Researcher: The site on this Capnocytophaga protein, an Immunity MXAN-0049 protein domain-containing protein, mixes aromatic and aliphatic side chains with polar loops. A binder has to cover the greasy parts while compensating the polar groups for the water they lose. How does a nanobody manage both?

The target sequence is: MCYKISQFYKRDVSFAYSEAQNPISWLDFFSGEKLNIEASLVFIVDRLDTYLHTYDILPTIGAPLVSSRFRNLFLHLVDKEEIEFFPAHIVDKKGNHDDTFFALNILQLIPCLDKEKSIFEIDEDNYYSIKKWFIETQKMESYSIVRMKEHSSYIIVSEEFKNICEREKLKGFNFTEEGYSIWR

The starting nanobody is: EVQLVESGGGLVQPGGSLRLSCAASGRVLGILGAAWYRQAPGKGRELVAGISLDGSTRYADSVKGRFTISRDNAKNTLYLQMNSLRPEDTAVYYCVALILVALDETGTYAEPRLYWGQGTLVTVSS

In silico complex, binder last:
Amino acid sequence: MCYKISQFYKRDVSFAYSEAQNPISWLDFFSGEKLNIEASLVFIVDRLDTYLHTYDILPTIGAPLVSSRFRNLFLHLVDKEEIEFFPAHIVDKKGNHDDTFFALNILQLIPCLDKEKSIFEIDEDNYYSIKKWFIETQKMESYSIVRMKEHSSYIIVSEEFKNICEREKLKGFNFTEEGYSIWR
Amino acid sequence: EVQLVESGGGLVQPGGSLRLSCAASGRVLGILGAAWYRQAPGKGRELVAGISLDGSTRYADSVKGRFTISRDNAKNTLYLQMNSLRPEDTAVYYCVALILVALDETGTYAEPRLYWGQGTLVTVSS
Repeated sequence: MCYKISQFYKRDVSFAYSEAQNPISWLDFFSGEKLNIEASLVFIVDRLDTYLHTYDILPTIGAPLVSSRFRNLFLHLVDKEEIEFFPAHIVDKKGNHDDTFFALNILQLIPCLDKEKSIFEIDEDNYYSIKKWFIETQKMESYSIVRMKEHSSYIIVSEEFKNICEREKLKGFNFTEEGYSIWR
Repeated sequence: EVQLVESGGGLVQPGGSLRLSCAASGRVLGILGAAWYRQAPGKGRELVAGISLDGSTRYADSVKGRFTISRDNAKNTLYLQMNSLRPEDTAVYYCVALILVALDETGTYAEPRLYWGQGTLVTVSS
């Protein structure tokens, strides 16, 4: 069983990657390529609040932002070349900052959509429009976390990854099962 | 369905100008980030310009001072103003956007999704 991840937060907020202040574009986090970055990556938020440090993943534009606790739990995935972490510098509009989070780069771009079970269209521009998704389990056997090559905004995780997050009570993750659809 | 629809490509003389547009349509709640890429014959895709939700921008060195990325959030439309065009700017130009998509009729469920446009050809030639 595979799951798609997304984030939630106690209030309506997004932590926005700063295109101007960082050495790479936000889009580079969707490529599955290692990034050669030696600086902290800047993210902007409206305000830093008292809920921040209760979360292990934050709602972002671009790379997910994850806690030090997440990083420590999943360091073995760095050795397996599935992910990499970069220090993040979060700044609010009053000039307050937080440096305790890491930008997560996912290094595996895998064509894992089950094209027999899934409901999707490919338009004349080769764009995938996915209405119901299933994962070809054989494609995921070697991986804990990937981006779906057919639609790289989909971050797909193994059941073991989900179980670790739940066992350790990591906060901010939503896990959606295969075959789930809320269209219409 | 969500679509990115590009327009504004064409043939132009060196030193001329073009304005590319990329409109997001469908169940779009917002554009969270966007960029223009280009691909010249025989080359890989390269970033031309990017813009993020906070309005900050990035430009390739080869286009700085000549190209301007912008967006109209009310129209869910991305623009690339290209001035002082050179023959080396000849390429297929692609827009790409991270779009907040409504997953139901009420917009109660939404998620970011990455979309690419179809590409529009820009030819700079005398």

Modeller: Every structure and every effect on binding here comes from computation rather than experiment. Each variant is compared with the template, the best design so far. Residues are numbered sequentially along each chain, without an antibody numbering scheme.

Researcher: In the binder's CDR2, Ile51 hydrogen-bonds through its backbone to the target's Trp26. What does I51Y do?

Modeller: Predicted binding is weaker, so the starting design remains the template. The variant has no reliable bound arrangement from which to read contacts. Tyrosine has the same backbone groups, so its ring may instead disturb how the loop sits.

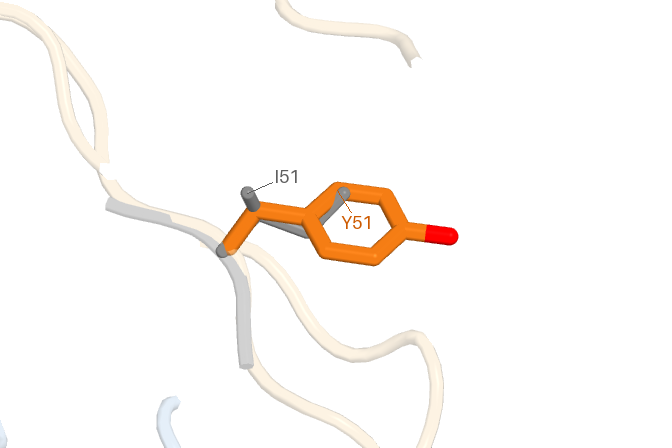
I51Y, with the old side chain gray and the new one orange; target residues, blue in close-ups, are too distant to be drawn here. Only one of the repeated predictions is pictured each time, with dashes for its possible hydrogen bonds; the description keeps to bonds found in a majority of the models.

Researcher: The binder's Arg58 hydrogen-bonds to the target backbone at Glu19, Asn22, Pro23 and Ile24, and lies against Glu19, Pro23, Ile24 and Ser25. What about R58V?

Modeller: It makes predicted binding far weaker, and arginine stays. The new contacts are uncertain, but valine's short side chain cannot donate hydrogen bonds, which probably costs the binder its hold on this stretch.

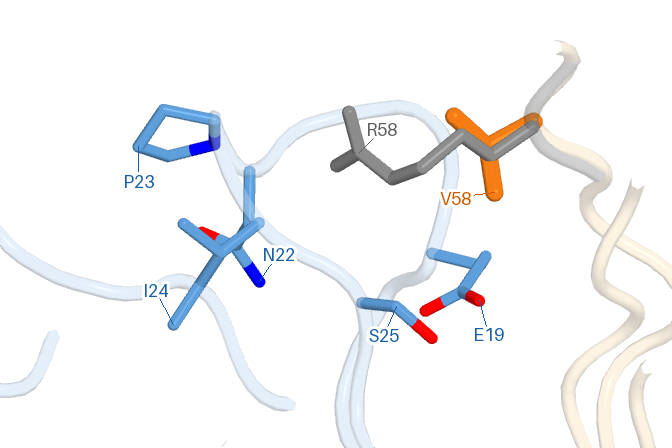
R58V laid onto the template's pose, with target Glu19, Asn22, Pro23, Ile24 and Ser25.

Researcher: Also in CDR2, Ser52 hydrogen-bonds to the backbone of the target's Tyr17. How does S52R fare?

Modeller: Predicted binding is much weaker, with no dependable placement of the binder. Serine's hydroxyl works at close range, and arginine is probably too long for that gap. The template is unchanged.

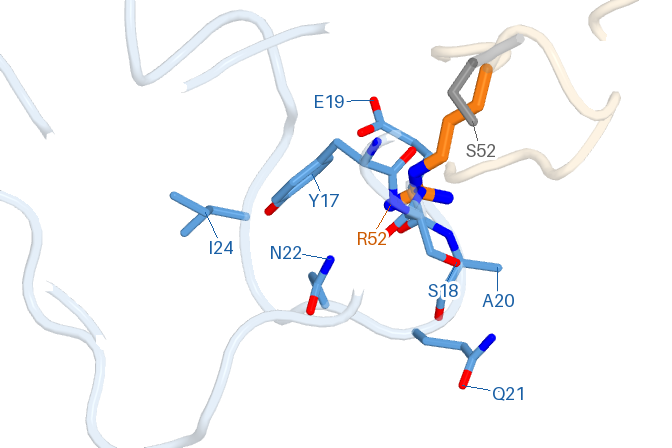
S52R laid onto the template's pose, with target Tyr17 through Asn22 and Ile24.

Researcher: Gly33 in CDR1 only grazes the target's Trp26. What happens with G33A?

Modeller: Predicted binding is stronger, and this variant becomes the template. Ala33 rests against Trp26, and the binder's neighbouring Ala34 gains a backbone hydrogen bond to the same tryptophan. The methyl group probably fills a small space beside the ring, and it may also steady a backbone that glycine leaves flexible.

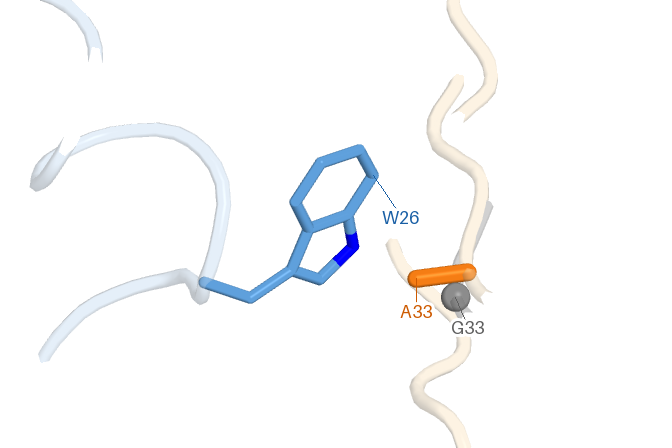
G33A beside the target's Trp26.

Researcher: Gly50 in CDR2 makes only a glancing contact with the target's Glu19. What does G50H give?

Modeller: Far weaker predicted binding, so glycine is kept. The complex is too uncertain to assign contacts. An imidazole ring may simply need more room than exists where there was no side chain.

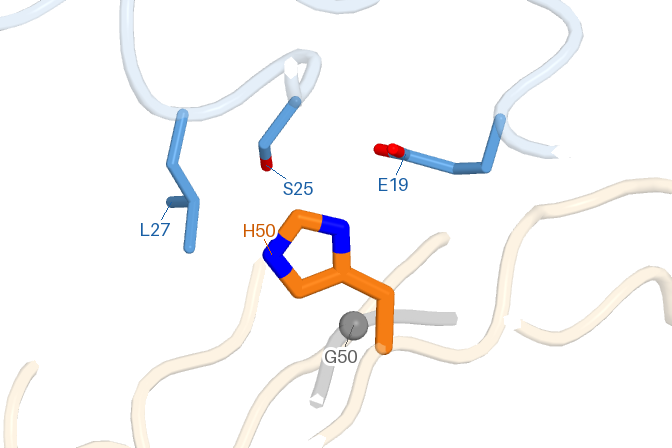
G50H with target Glu19, Ser25 and Leu27.

Researcher: Val96 in CDR3 sits against the target's Leu27. How about V96F?

Modeller: Binding is predicted to be much weaker, and no trustworthy pose emerges. Phenylalanine is still hydrophobic, so size or shape is the likely problem. The binder's Tyr37 and Leu114 also meet that leucine and may leave little space for a ring. Valine stays.

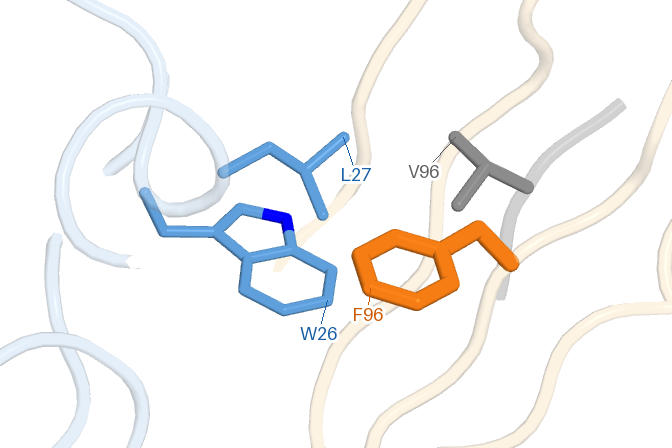
V96F with target Trp26 and Leu27.

Researcher: Thr57 in CDR2 just brushes the target's Glu19 and Ala20. What is the effect of T57R?

Modeller: Predicted binding weakens, and the substitution is dropped. Arginine could in principle pair with the glutamate, but there is no reliable structure to support that. Threonine's marginal contacts do not explain the loss.

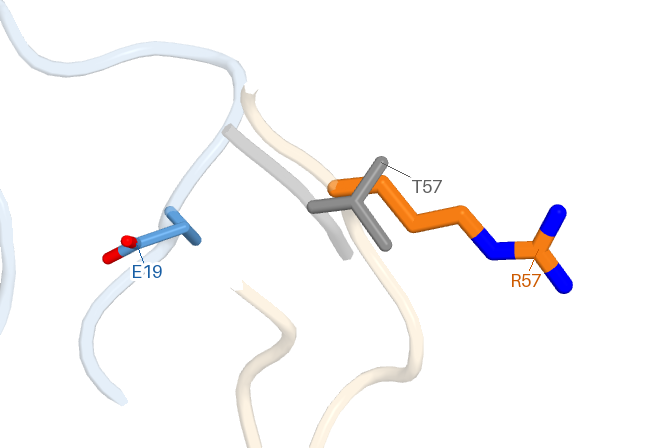
T57R with the target's Glu19.

Researcher: Back at the binder's Val96, against target Leu27, what does V96W do?

Modeller: Predicted binding is far weaker than the template's, and the binder's position is unresolved. Both aromatic replacements fare badly, which suggests a snug space suited to the compact valine that the template retains.

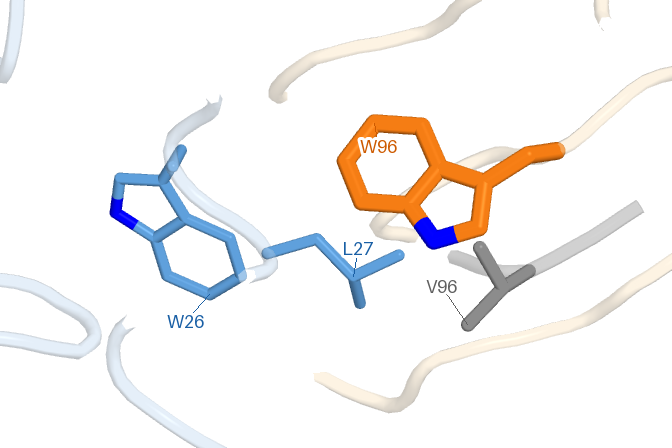
V96W with target Trp26 and Leu27.

Researcher: Ser56 in CDR2 hydrogen-bonds to the target backbone at Glu19 and Ala20, and nestles against Ala20. What about S56Y?

Modeller: The prediction is for much weaker binding, so serine remains. Tyrosine's contacts cannot be read with confidence. It also has a hydroxyl, but carries it at the far end of a rigid ring, probably well past serine's partners.

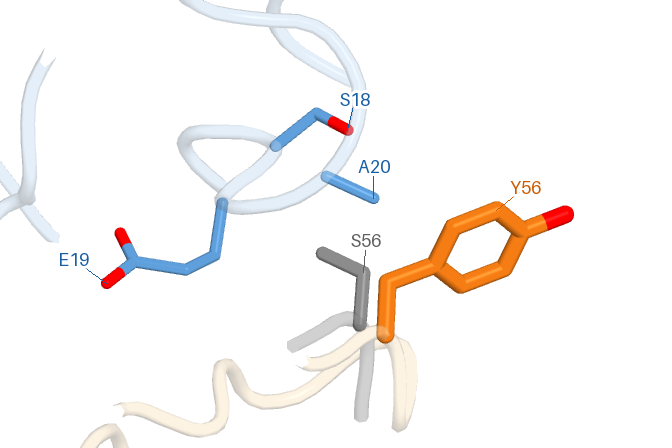
S56Y with target Ser18, Glu19 and Ala20.

Researcher: In the current template, the binder's Arg58 lies along target Glu19, Pro23 and Ile24 and hydrogen-bonds to the backbone of Asn22. How does R58G compare?

Modeller: Its predicted binding is far weaker, with no well-defined complex, and arginine is retained. Glycine cannot crowd anything, so the likeliest reading of both this and valine is the loss of a long, positive hydrogen-bond donor.

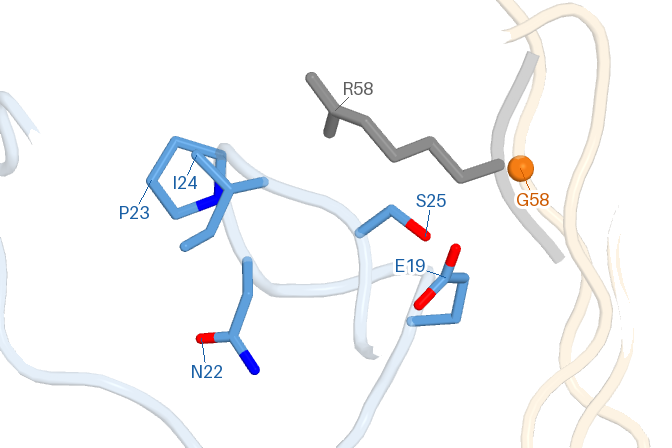
R58G laid onto the template's pose, with target Glu19 and Asn22 through Ser25.

Researcher: The binder's Ala33 rests on the target's Trp26. What comes of A33W?

Modeller: Predicted binding becomes much weaker, and alanine stays. No credible arrangement shows the two tryptophans stacking. A space that accepts a methyl group is probably too small for an indole.

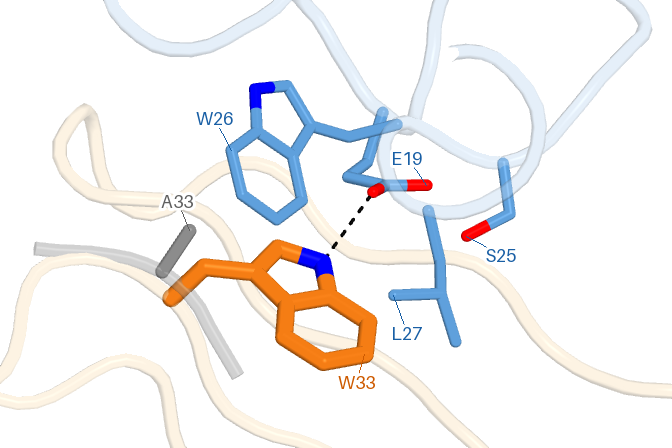
A33W with target Glu19, Ser25, Trp26 and Leu27.

Researcher: And A33R, replacing that same alanine against target Trp26?

Modeller: This variant is predicted to bind far more weakly and is set aside, its contacts unknown. Arginine and tryptophan differ chemically but are both large, so crowding is the simplest shared explanation. Burying a charge could add to the cost.

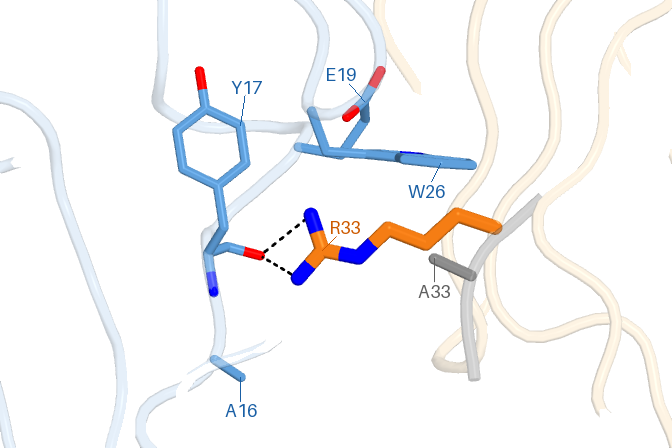
A33R with target Ala16, Tyr17, Glu19 and Trp26.

Researcher: Asp54 in CDR2 skims the target from Ala16 to Glu19, and also Ile44. What does D54K do?

Modeller: It leaves predicted binding much weaker, so the template stands. The bound geometry is uncertain, and such light contacts do not explain so large a loss. Either the reversed charge or the longer side chain could be responsible.

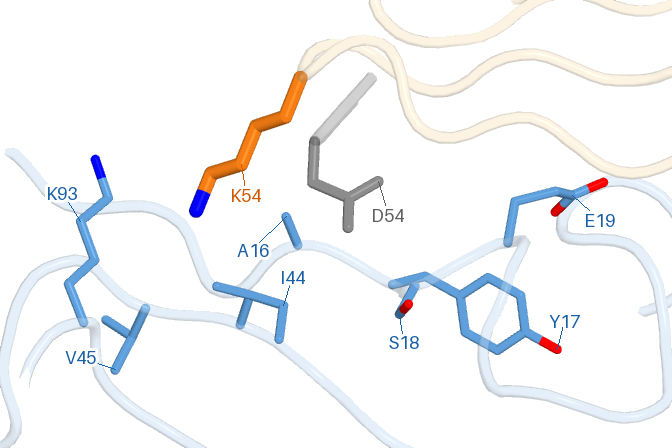
D54K laid onto the template's pose, with target Ala16 through Glu19, Ile44, Val45 and Lys93.

Researcher: Next to it, the binder's Leu53 leans on the target's Ala16 and Ile61. How does L53N fare?

Modeller: Predicted binding is far stronger, and the variant becomes the template, with G33A still in place. Asn53 keeps both contacts and adds a hydrogen bond to the backbone of target Tyr17. The binder's Asp54 also comes to rest against target Ser18 and hydrogen-bonds to it. Asparagine has roughly leucine's shape, so it probably fits the same space while its amide satisfies a backbone group that leucine's side chain cannot.

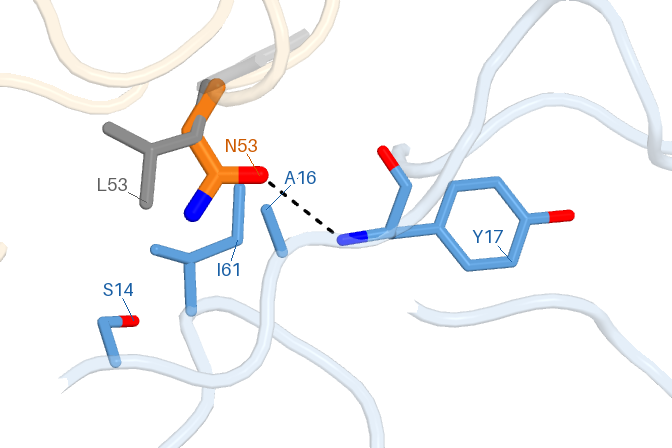
L53N with target Ser14, Ala16, Tyr17 and Ile61.

Researcher: The binder's Arg58 now hydrogen-bonds to the target backbone at Glu19, Asn22 and Ile24, lies against Glu19 and Ile24, and forms a salt bridge with Glu19. What about R58K?

Modeller: Predicted binding is essentially unchanged, and the template keeps arginine. Lys58 preserves the packing and the bonds to the Glu19 and Asn22 backbone, but lacks the Ile24 bond and the salt bridge. Meanwhile the binder's Asp54 gains contact with target Tyr17. Set beside valine and glycine, this suggests that a long, positive donor matters more than arginine's exact bonding pattern.

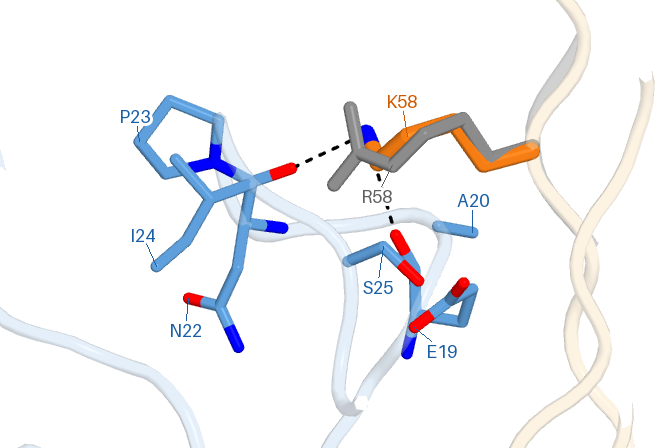
R58K with target Glu19, Ala20 and Asn22 through Ser25.

Researcher: Asp104 in CDR3 lies against the target's Arg184. What happens with D104P?

Modeller: Weaker binding is predicted, so aspartate stays. Pro104 makes no consistent contact with the target. Removing a negative charge beside arginine may matter, and proline's ring could also restrict the loop's shape. This variant cannot separate the two.

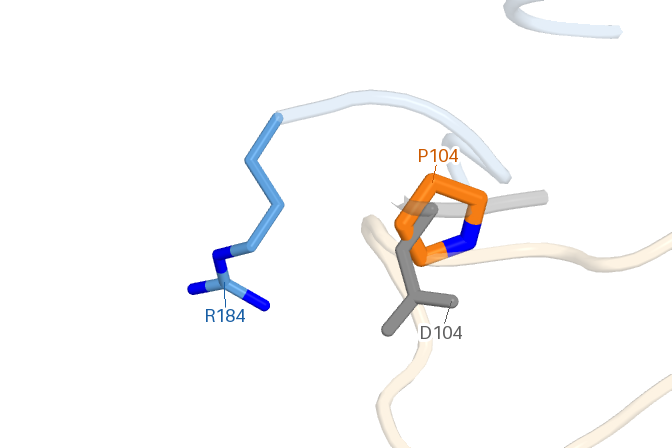
D104P with the target's Arg184.

Researcher: Arg113 in CDR3 hydrogen-bonds to the backbone of target Ile130, and both touches and hydrogen-bonds to target His151. What does R113Q give?

Modeller: Predicted binding strengthens, and the substitution joins the template. Gln113 itself only brushes target His151, Ser153, Tyr154 and Ile182. Elsewhere, the binder's Leu114 gains a backbone hydrogen bond to target Ser153, its Tyr115 meets target His151, and its Arg58 meets target Ser25. Hydrogen bonds are lost from binder Glu111 to target Tyr154 and from the backbone of binder Pro112 to target Ser153. A smaller, neutral side chain may let the loop settle differently, but these mixed changes do not clearly explain the gain.

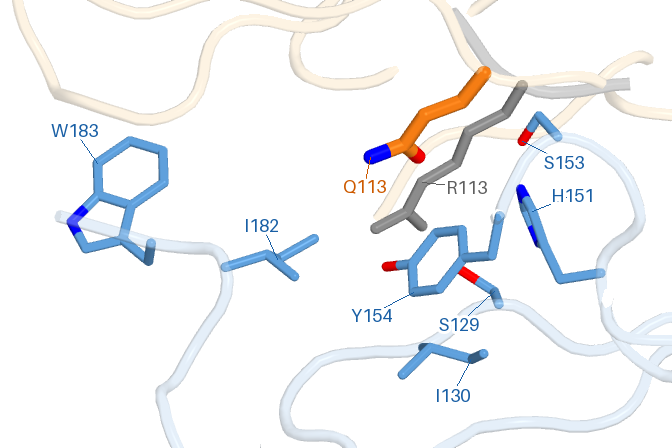
R113Q with target residues including Ile130, His151, Ser153, Tyr154 and Ile182.

Researcher: Which design comes out best overall?

Modeller: G33A+L53N+R113Q, with far stronger predicted binding than the start and a confidently modelled interface.

Its sequence is: EVQLVESGGGLVQPGGSLRLSCAASGRVLGILAAAWYRQAPGKGRELVAGISNDGSTRYADSVKGRFTISRDNAKNTLYLQMNSLRPEDTAVYYCVALILVALDETGTYAEPQLYWGQGTLVTVSS

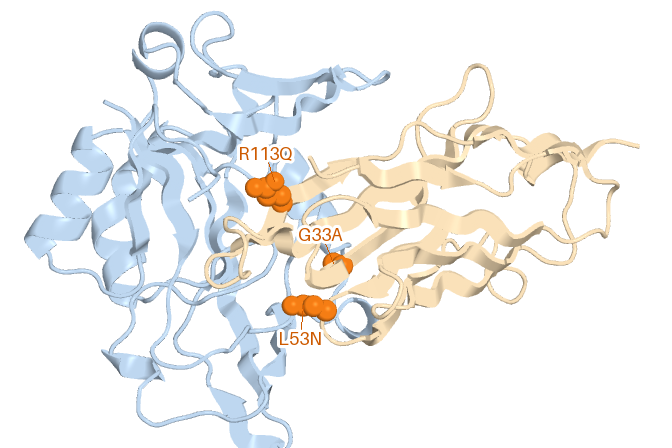
The whole complex, with the target pale blue, the binder pale orange and the G33A+L53N+R113Q side chains as orange spheres.

Researcher: So what does this target want from a binder?

Modeller: The predictions favor closely fitted hydrophobic cover for the target's Trp26, Leu27, Phe30 and Ile61, supplied by the binder's Leu32, Ala33, Tyr37, Val96, Leu98 and Leu114. Of these, only positions 33 and 96 are varied, and they favor alanine and valine respectively. The others' roles rest on modelled contacts alone.

Along the target's Tyr17 to Ile24, they favor CDR2 side chains that hydrogen-bond to backbone from a suitable distance: short serines at 52 and 56, asparagine at 53, and a long arginine or lysine at 58. In CDR3, glutamine is preferred to arginine at 113, and aspartate to proline at 104.

They argue against bulky replacements at binder positions 33, 50, 51, 52, 56, 57 and 96, against lysine at 54, and against cutting 58 down to valine or glycine. Predicted binding here appears to benefit most from side chains that fit the available space and give the target's backbone a polar partner.